Side chains at the interface of a minibinder and a bacterial PilZ domain-containing protein

The starting design is an 88-residue minibinder that lays its second and third helices across strands and loops of its target, a bacterial PilZ domain-containing protein.

Target sequence: MKVQLQQQSMRLRVDEEELAGLLAGESVENLTRFGGSGGWGVALSLHAGDQAVLLDGGTFCRLVLPRQAVELLAGRLPCRDGLGFGIALDDDSMLQLQFDVDVRDSMRQRGPQRRSEPAPE

Starting design: GPEFEERLEEFKRRLQEFEDLLEEFEENPEEVTEDELFALFDFFMSIYSNAVEDFIDSENEEVLDLIKEETRLFERFEKFFKRVKAQQ

Backbone model:
Amino acid sequence: MKVQLQQQSMRLRVDEEELAGLLAGESVENLTRFGGSGGWGVALSLHAGDQAVLLDGGTFCRLVLPRQAVELLAGRLPCRDGLGFGIALDDDSMLQLQFDVDVRDSMRQRGPQRRSEPAPE
Amino acid sequence: GPEFEERLEEFKRRLQEFEDLLEEFEENPEEVTEDELFALFDFFMSIYSNAVEDFIDSENEEVLDLIKEETRLFERFEKFFKRVKAQQ
């Protein structure tokens, strides 16, 4: 998983394998060591609720996204657009979260989107 | 079948175990460590992961009711997590 931090903005990008893992109920991580005891990380999971949740562990946080939103995004891949969430923090500040799937990887895995087939009668 | 009923009973049992542990933590919040909070989160995520594997796309009413209970328990856990962190 790729993670970009810029002040109060966090962008998460997964590939198709990571997306499949998330939808199967697994988590995805990005951990960076600085040496000694130093480091930073984020873990991403899904849940059945309708809100994005941040569990702050200092140098390692957990983000939990609504499964339904991620399912809807997956159903329209390949797609450049992602999901946006505003997470209110306990000090009244806001974390802006963007989640997307690598469009080049989606093109490679899915190819052109198939036409919907009519239901058999 | 028998396998579906076994998975359903396991889902119920594990949700009850999670709730019991959360209640124990809520009785003594000043004694709860960050490591224990994340261990409880990991336990919840294992329940969620198994439920996805076992019941994806299920329209069974009992499964749907358990998923609602699962969501309620996670919301209660999130509130508790934030309460403990605010005390630090």

All structures here, and all verdicts on whether binding rises, falls or holds, are computed rather than measured.

On binder helix 2, F38 rests against target G57 and R62, and F41 covers target L55, R62 and V64. Farther along, Y48 lies against target G25, L46 and H47, while S49 and V52 also meet target G25. On binder helix 3, F74 contacts target H47, V53 and V64, E78 meets target V53, and F81 sits on target L55 and D56. Each mutant is made from, and compared with, the working design, meaning the best so far. Substitutions are always in the binder.

1. Our model estimates that F38Y+Y48Q+F74H greatly diminishes binding. The mutant cannot be placed reliably, so its contacts are unknown. Each substitution makes an aromatic interface position more polar, and F74H does so beside the target's nonpolar V53 and V64. Poorer hydrophobic packing is a plausible cause, though no single substitution can be blamed.

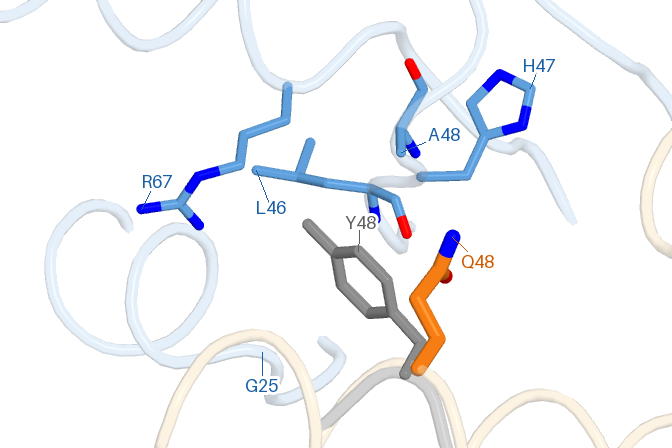
Y48Q overlaid on the earlier pose, with the old side chain gray, the new one orange, and target G25, L46 and H47 blue. Here and below, any dashes link polar atoms that lie close in one sampled model; only those that persist from model to model count as bonds in the text.

2. In this binder, Y48E+S49Y+I67S+K85I is predicted to reduce binding sharply. None of the new side chains keeps a steady hold on the target. The ring contacts of binder Y48 disappear, as does the hydrogen bond from binder S49 to the backbone of target G25. Binder V52 also leaves that glycine, suggesting that this end of helix 2 loosens.

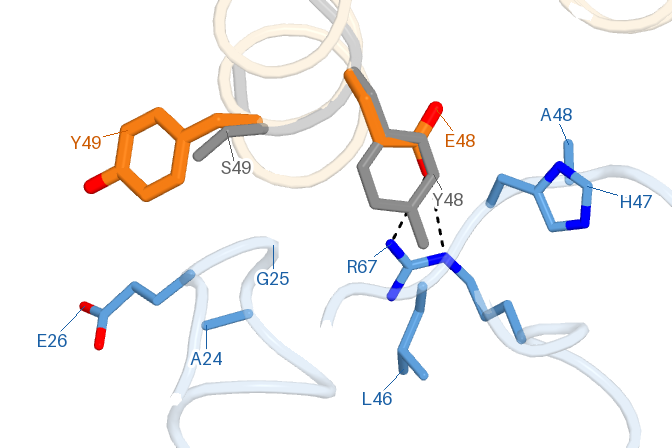
Y48E+S49Y beside target G25, E26, L46 and H47.

3. Y48L+E78A+F81I makes the design bind much worse in the model. No dependable bound structure emerges. Leucine and isoleucine are hydrophobic, but they may be poor stand-ins for the broad, flat rings that lay against target H47 and L55.

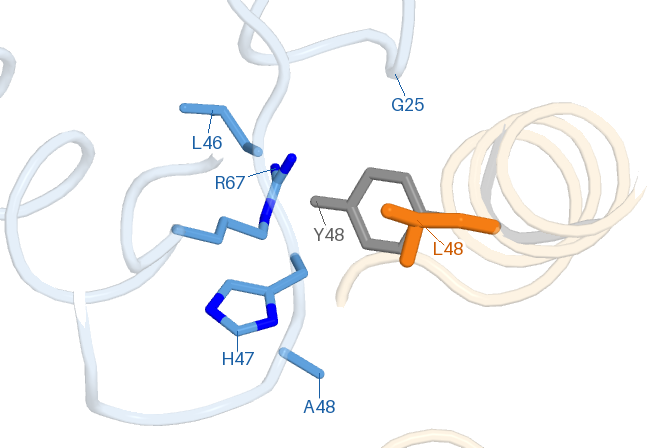
Y48L overlaid on the earlier pose, near target G25, L46 and H47.

4. With D35E+S49K+I56L, predicted affinity goes up, and this mutant becomes the working design. Binder K49 gives up serine's hydrogen bond and lies along target G25 and E26, where its positive charge may suit the glutamate. Binder L56 only grazes target R67 and E71, and binder E35 has no lasting contact. The lysine is the most visible change, but its share is not isolated.

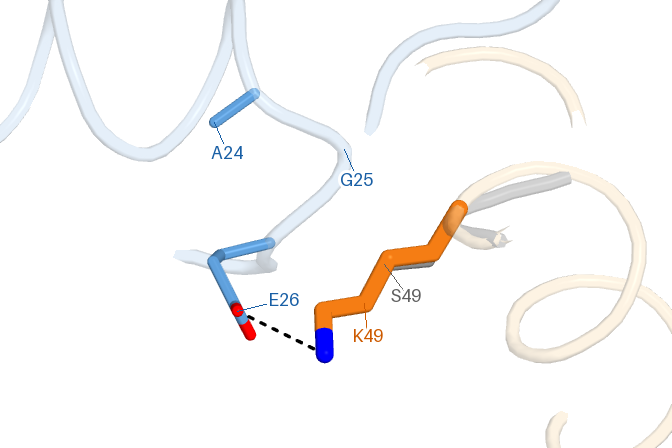
S49K beside target A24, G25 and E26.

5. E36Q+L64K+T71V+E78V is a computed improvement on the working design and is carried forward. Binder V71 settles against target A48 and G49, which threonine only brushed. Binder V78 keeps the contact with target V53 and adds L55, plausibly suiting these nonpolar residues better than a carboxylate does. Elsewhere, target R67 gains a hydrogen bond with binder Y48 and packing from binder V52. Binder positions 36 and 64 make no steady contact.

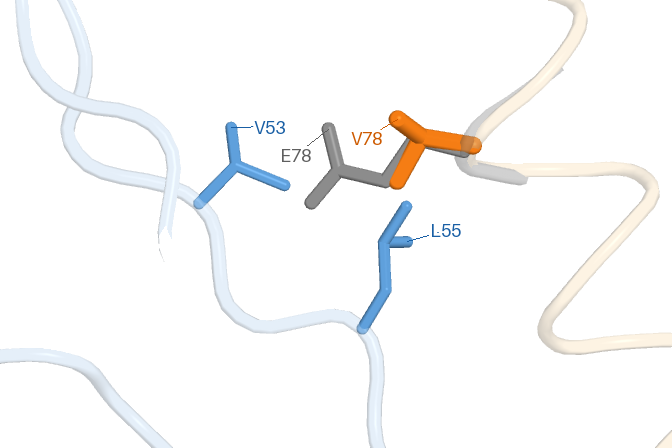
E78V beside target V53 and L55.

6. I67E+E70D+F81G leaves a weaker predicted binder. Glycine removes the ring that covered target L55 and D56, and binder Y48 and V52 lose their hold on target R67. A new hydrogen bond from binder D70 to target H47 and a salt bridge from binder D42 to target R62 apparently do not compensate. Glycine may also destabilize helix 3.

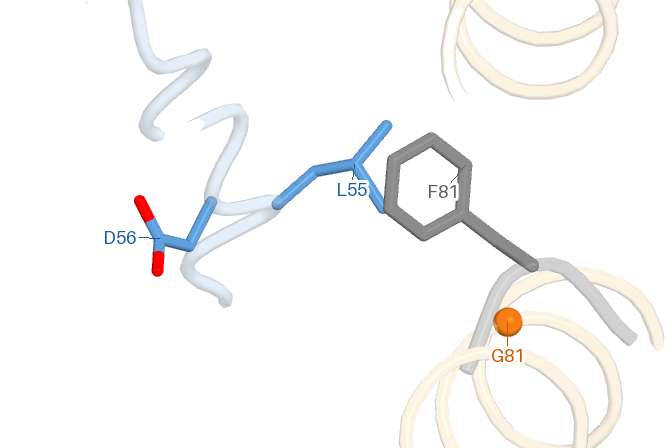
F81G beside target L55 and D56.

7. Our model estimates that F41I+Y48W+F81Y diminishes binding severely. The smaller binder I41 keeps target L55 but no longer reaches R62 or V64. Binder W48 hydrogen-bonds to the backbone of target L46 and lies on H47 and A48, giving up target G25 and R67. Binder Y81 keeps its packing and adds a bond to the backbone of target D56. The new hydrogen bonds seem not to repay the lost contacts.

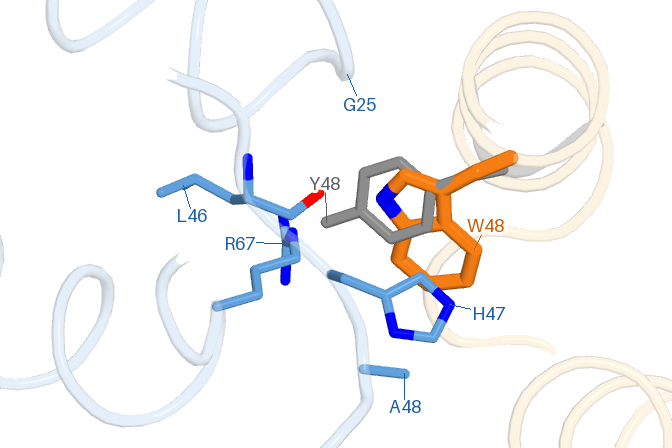
Y48W among target G25, L46, H47, A48 and R67.

8. In this binder, Y48F+L56A+V78Q greatly reduces computed binding. The complex is too uncertain to read, so we reason from the old contacts. Phenylalanine lacks the hydroxyl with which tyrosine can bond to target R67, and glutamine returns a polar group to target V53 and L55. Either could contribute.

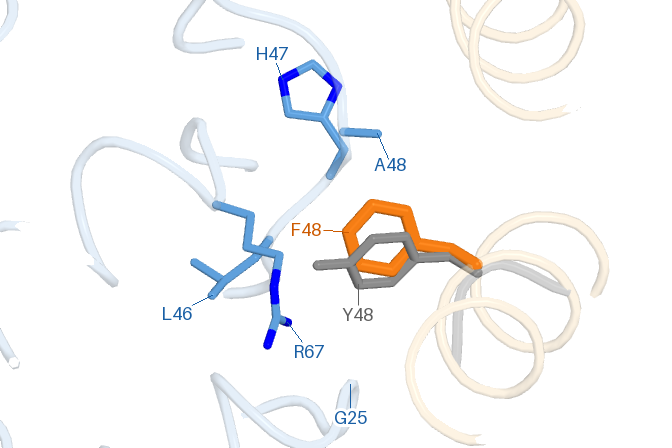
Y48F overlaid on the earlier pose, near target G25, H47 and R67.

9. F38W+Y48D+F77Y+V78I makes little difference to predicted binding, and the working design stays. Binder D48 loses the tyrosine's packing but forms a salt bridge with target R67. Binder W38 spreads over target L55, F60 and R62, while binder I78 and Y77 keep their predecessors' contacts. Binder D42 also pairs with target R62. These gains may offset the missing ring, so Y48 is replaceable in at least this setting.

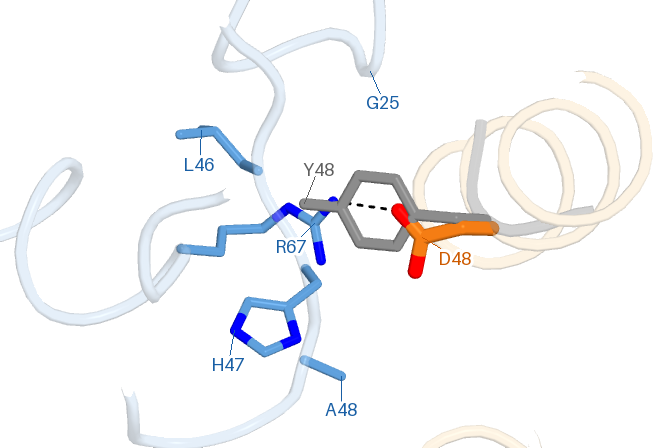
Y48D near target G25, L46, H47 and R67.

10. With M45R+K49S+E53K+F74L, predicted affinity is roughly flat, and nothing is carried forward. Binder R45 hydrogen-bonds to target S45 and the L46 backbone, and binder S49 recovers its bond to target G25. Against that, binder L74 keeps target H47 but loses V53 and V64, and binder Y48 and V52 release target R67. Gains and losses may cancel.

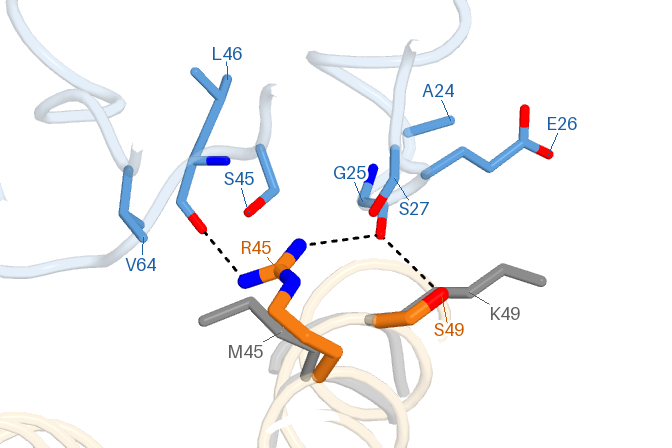
M45R+K49S beside target G25, S45, L46 and V64.

11. D54N+I67V+K82H is a predicted improvement on the working design and replaces it. Binder H82 lightly touches target L55 as well as L54, binder V67 still grazes target A48, and binder N54 has no steady partner. Binder F38 gains packing against target L55. These modest shifts do not clearly explain the result.

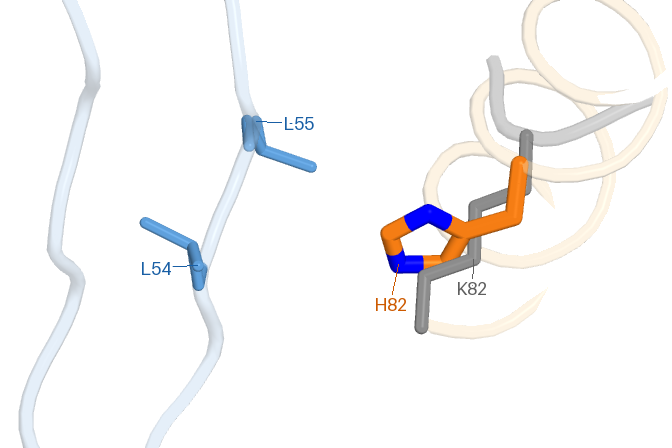
K82H beside target L54 and L55.

12. Y48F+E70R+F77G leaves a far weaker binder in the model. No trustworthy placement is found. The tyrosine hydroxyl near target R67 is again removed, and again alongside other changes. Binder E70 and F77 only skimmed the target, but glycine at position 77 could unsettle the helix that presents F74 and V78.

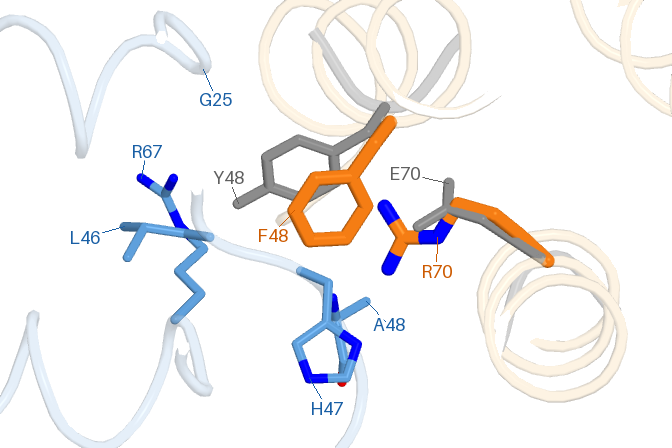
Y48F+E70R overlaid on the earlier pose, near target H47, A48 and R67.

13. Our model estimates that F38Y+M45Q+F74N greatly diminishes binding. Every new side chain finds a hydrogen bond: Y38 to target D56, Q45 to target S45 and the L46 backbone, and N74 to target H47. Yet these positions lose their packing on target V53, L55 and V64. Polar groups must shed water to bond, so the exchange probably returns less than burying nonpolar surface did.

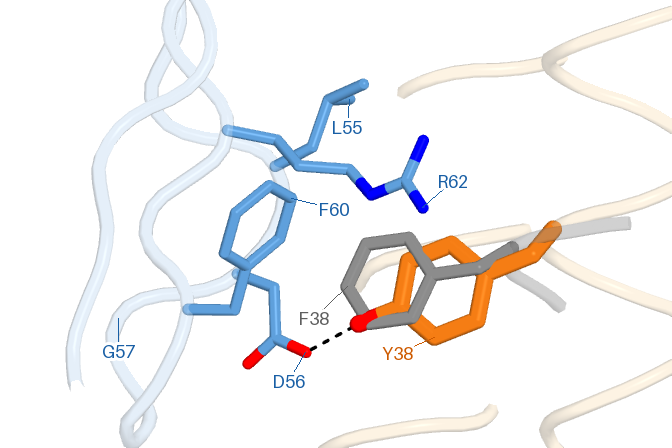
F38Y beside target L55, D56, G57 and R62.

14. In this binder, F38I+L56E+V71M+K85S is expected to reduce binding. Binder I38 retains target R62 but loses L55 and G57. Binder E56 forms a salt bridge with target R67, but it also approaches the like-charged target E71, and binder Y48 and V52 lose their contacts with the arginine. The bridge may therefore buy little. Binder M71 packs where valine did, and binder S85 drops a faint contact.

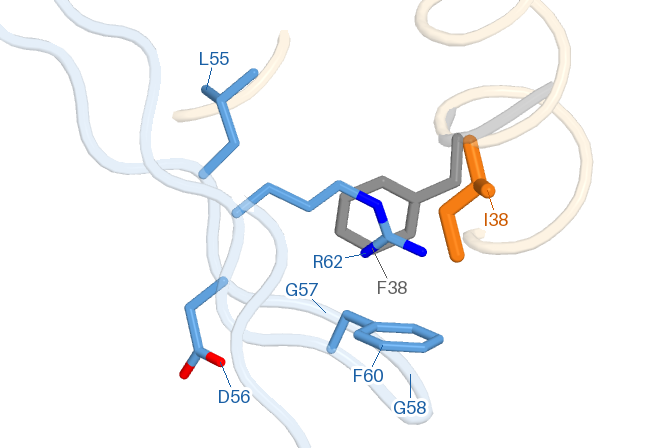
F38I beside target L55, G57 and R62.

15. M45F+Y48P+E70F is predicted to make the design bind far worse. Its position on the target is unresolved. Proline removes the ring and hydroxyl that engaged target G25, L46, H47 and R67 and, lacking a backbone NH, probably distorts helix 2. The added phenylalanines may also crowd the interface.

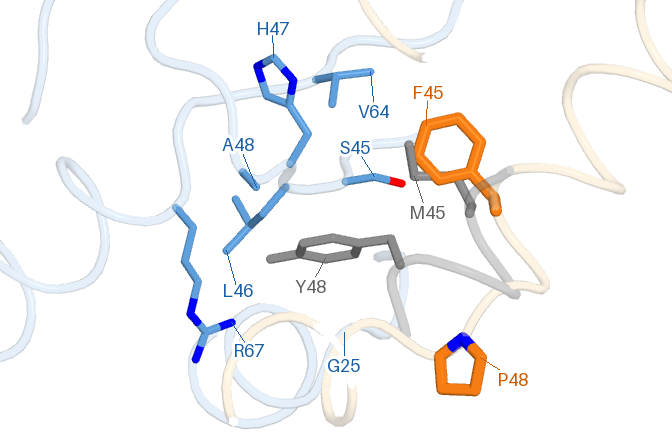
M45F+Y48P overlaid on the earlier pose, near target L46, H47, V64 and R67.

16. With F41W+L56Q+F74Q+H82Y, computed affinity goes steeply down. Binder W41 and Q56 keep their predecessors' partners, and binder Y82 adds hydrogen bonds to the backbone of target L54 and D56. Binder Q74, however, bonds to target H47 while abandoning V53 and V64, and binder Y48 loses target G25 and R67. The resemblance to mutant 13 suggests that an amide suits position 74 poorly.

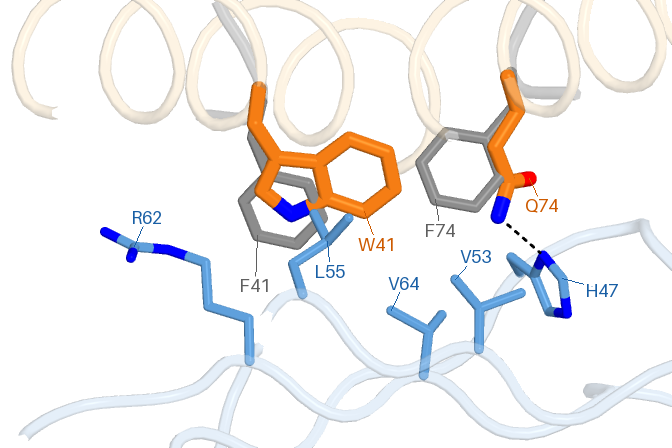
F41W+F74Q beside target H47, V53, L55, R62 and V64.

17. F38I+F41I+Y48E+F81L is a large predicted regression from the working design. The model settles on no reliable complex. Smaller aliphatic side chains replace the binder rings gathered around target L55, and glutamate replaces the tyrosine against target H47, so packing probably suffers at both ends of the interface.

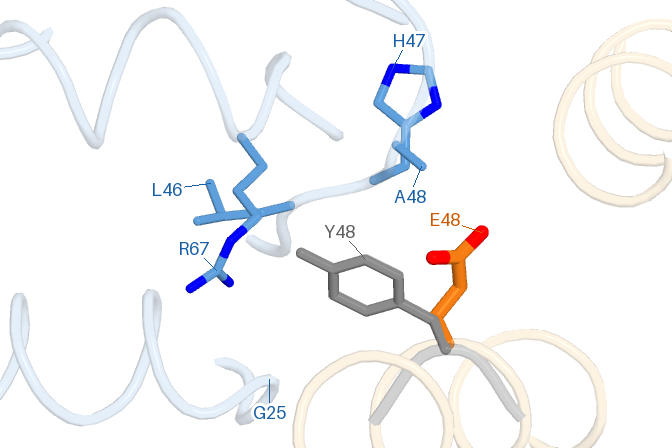
Y48E overlaid on the earlier pose, near target G25, L46, H47 and R67.

The best design overall is mutant 11, which combines D35E+S49K+I56L, E36Q+L64K+T71V+E78V and D54N+I67V+K82H. It is predicted to bind far better than the start, and its interface is modelled with confidence.

Final design: GPEFEERLEEFKRRLQEFEDLLEEFEENPEEVTEEQLFALFDFFMSIYKNAVENFLDSENEEVKDLVKEEVRLFERFVKFFHRVKAQQ

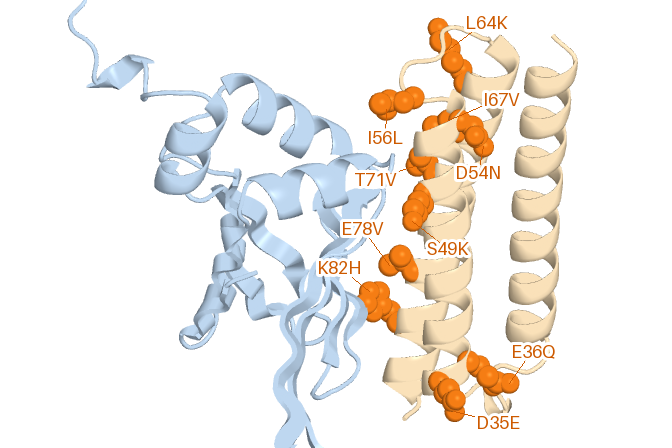
The whole final complex, with the target pale blue, the binder pale orange, and side chains that differ from the start as orange spheres.

What does this target want from a binder? Since substitutions always come in groups, the preferences at single positions are inferences. The predictions favor nonpolar cover over target V53, L55 and V64, supplied by binder F38, F41, F74 and F81, with M45 and a branched hydrophobic residue at 78. Valine at binder position 71 suits target A48 and G49. Tryptophan at 38 and leucine at 74 appear tolerable when other contacts are gained.

At the other end of the site, the predictions favor binder Y48, packed against target G25, L46 and H47 and bonded to R67, with binder K49 and V52 alongside. Every mutant that replaces Y48 fares far worse, except the one in which aspartate pairs with target R67 amid other new contacts. The predictions argue against shrinking the rings at binder positions 38, 41 and 81, placing polar side chains at 74, putting glycine or proline in the contact helices, and trading hydrophobic packing for extra hydrogen bonds.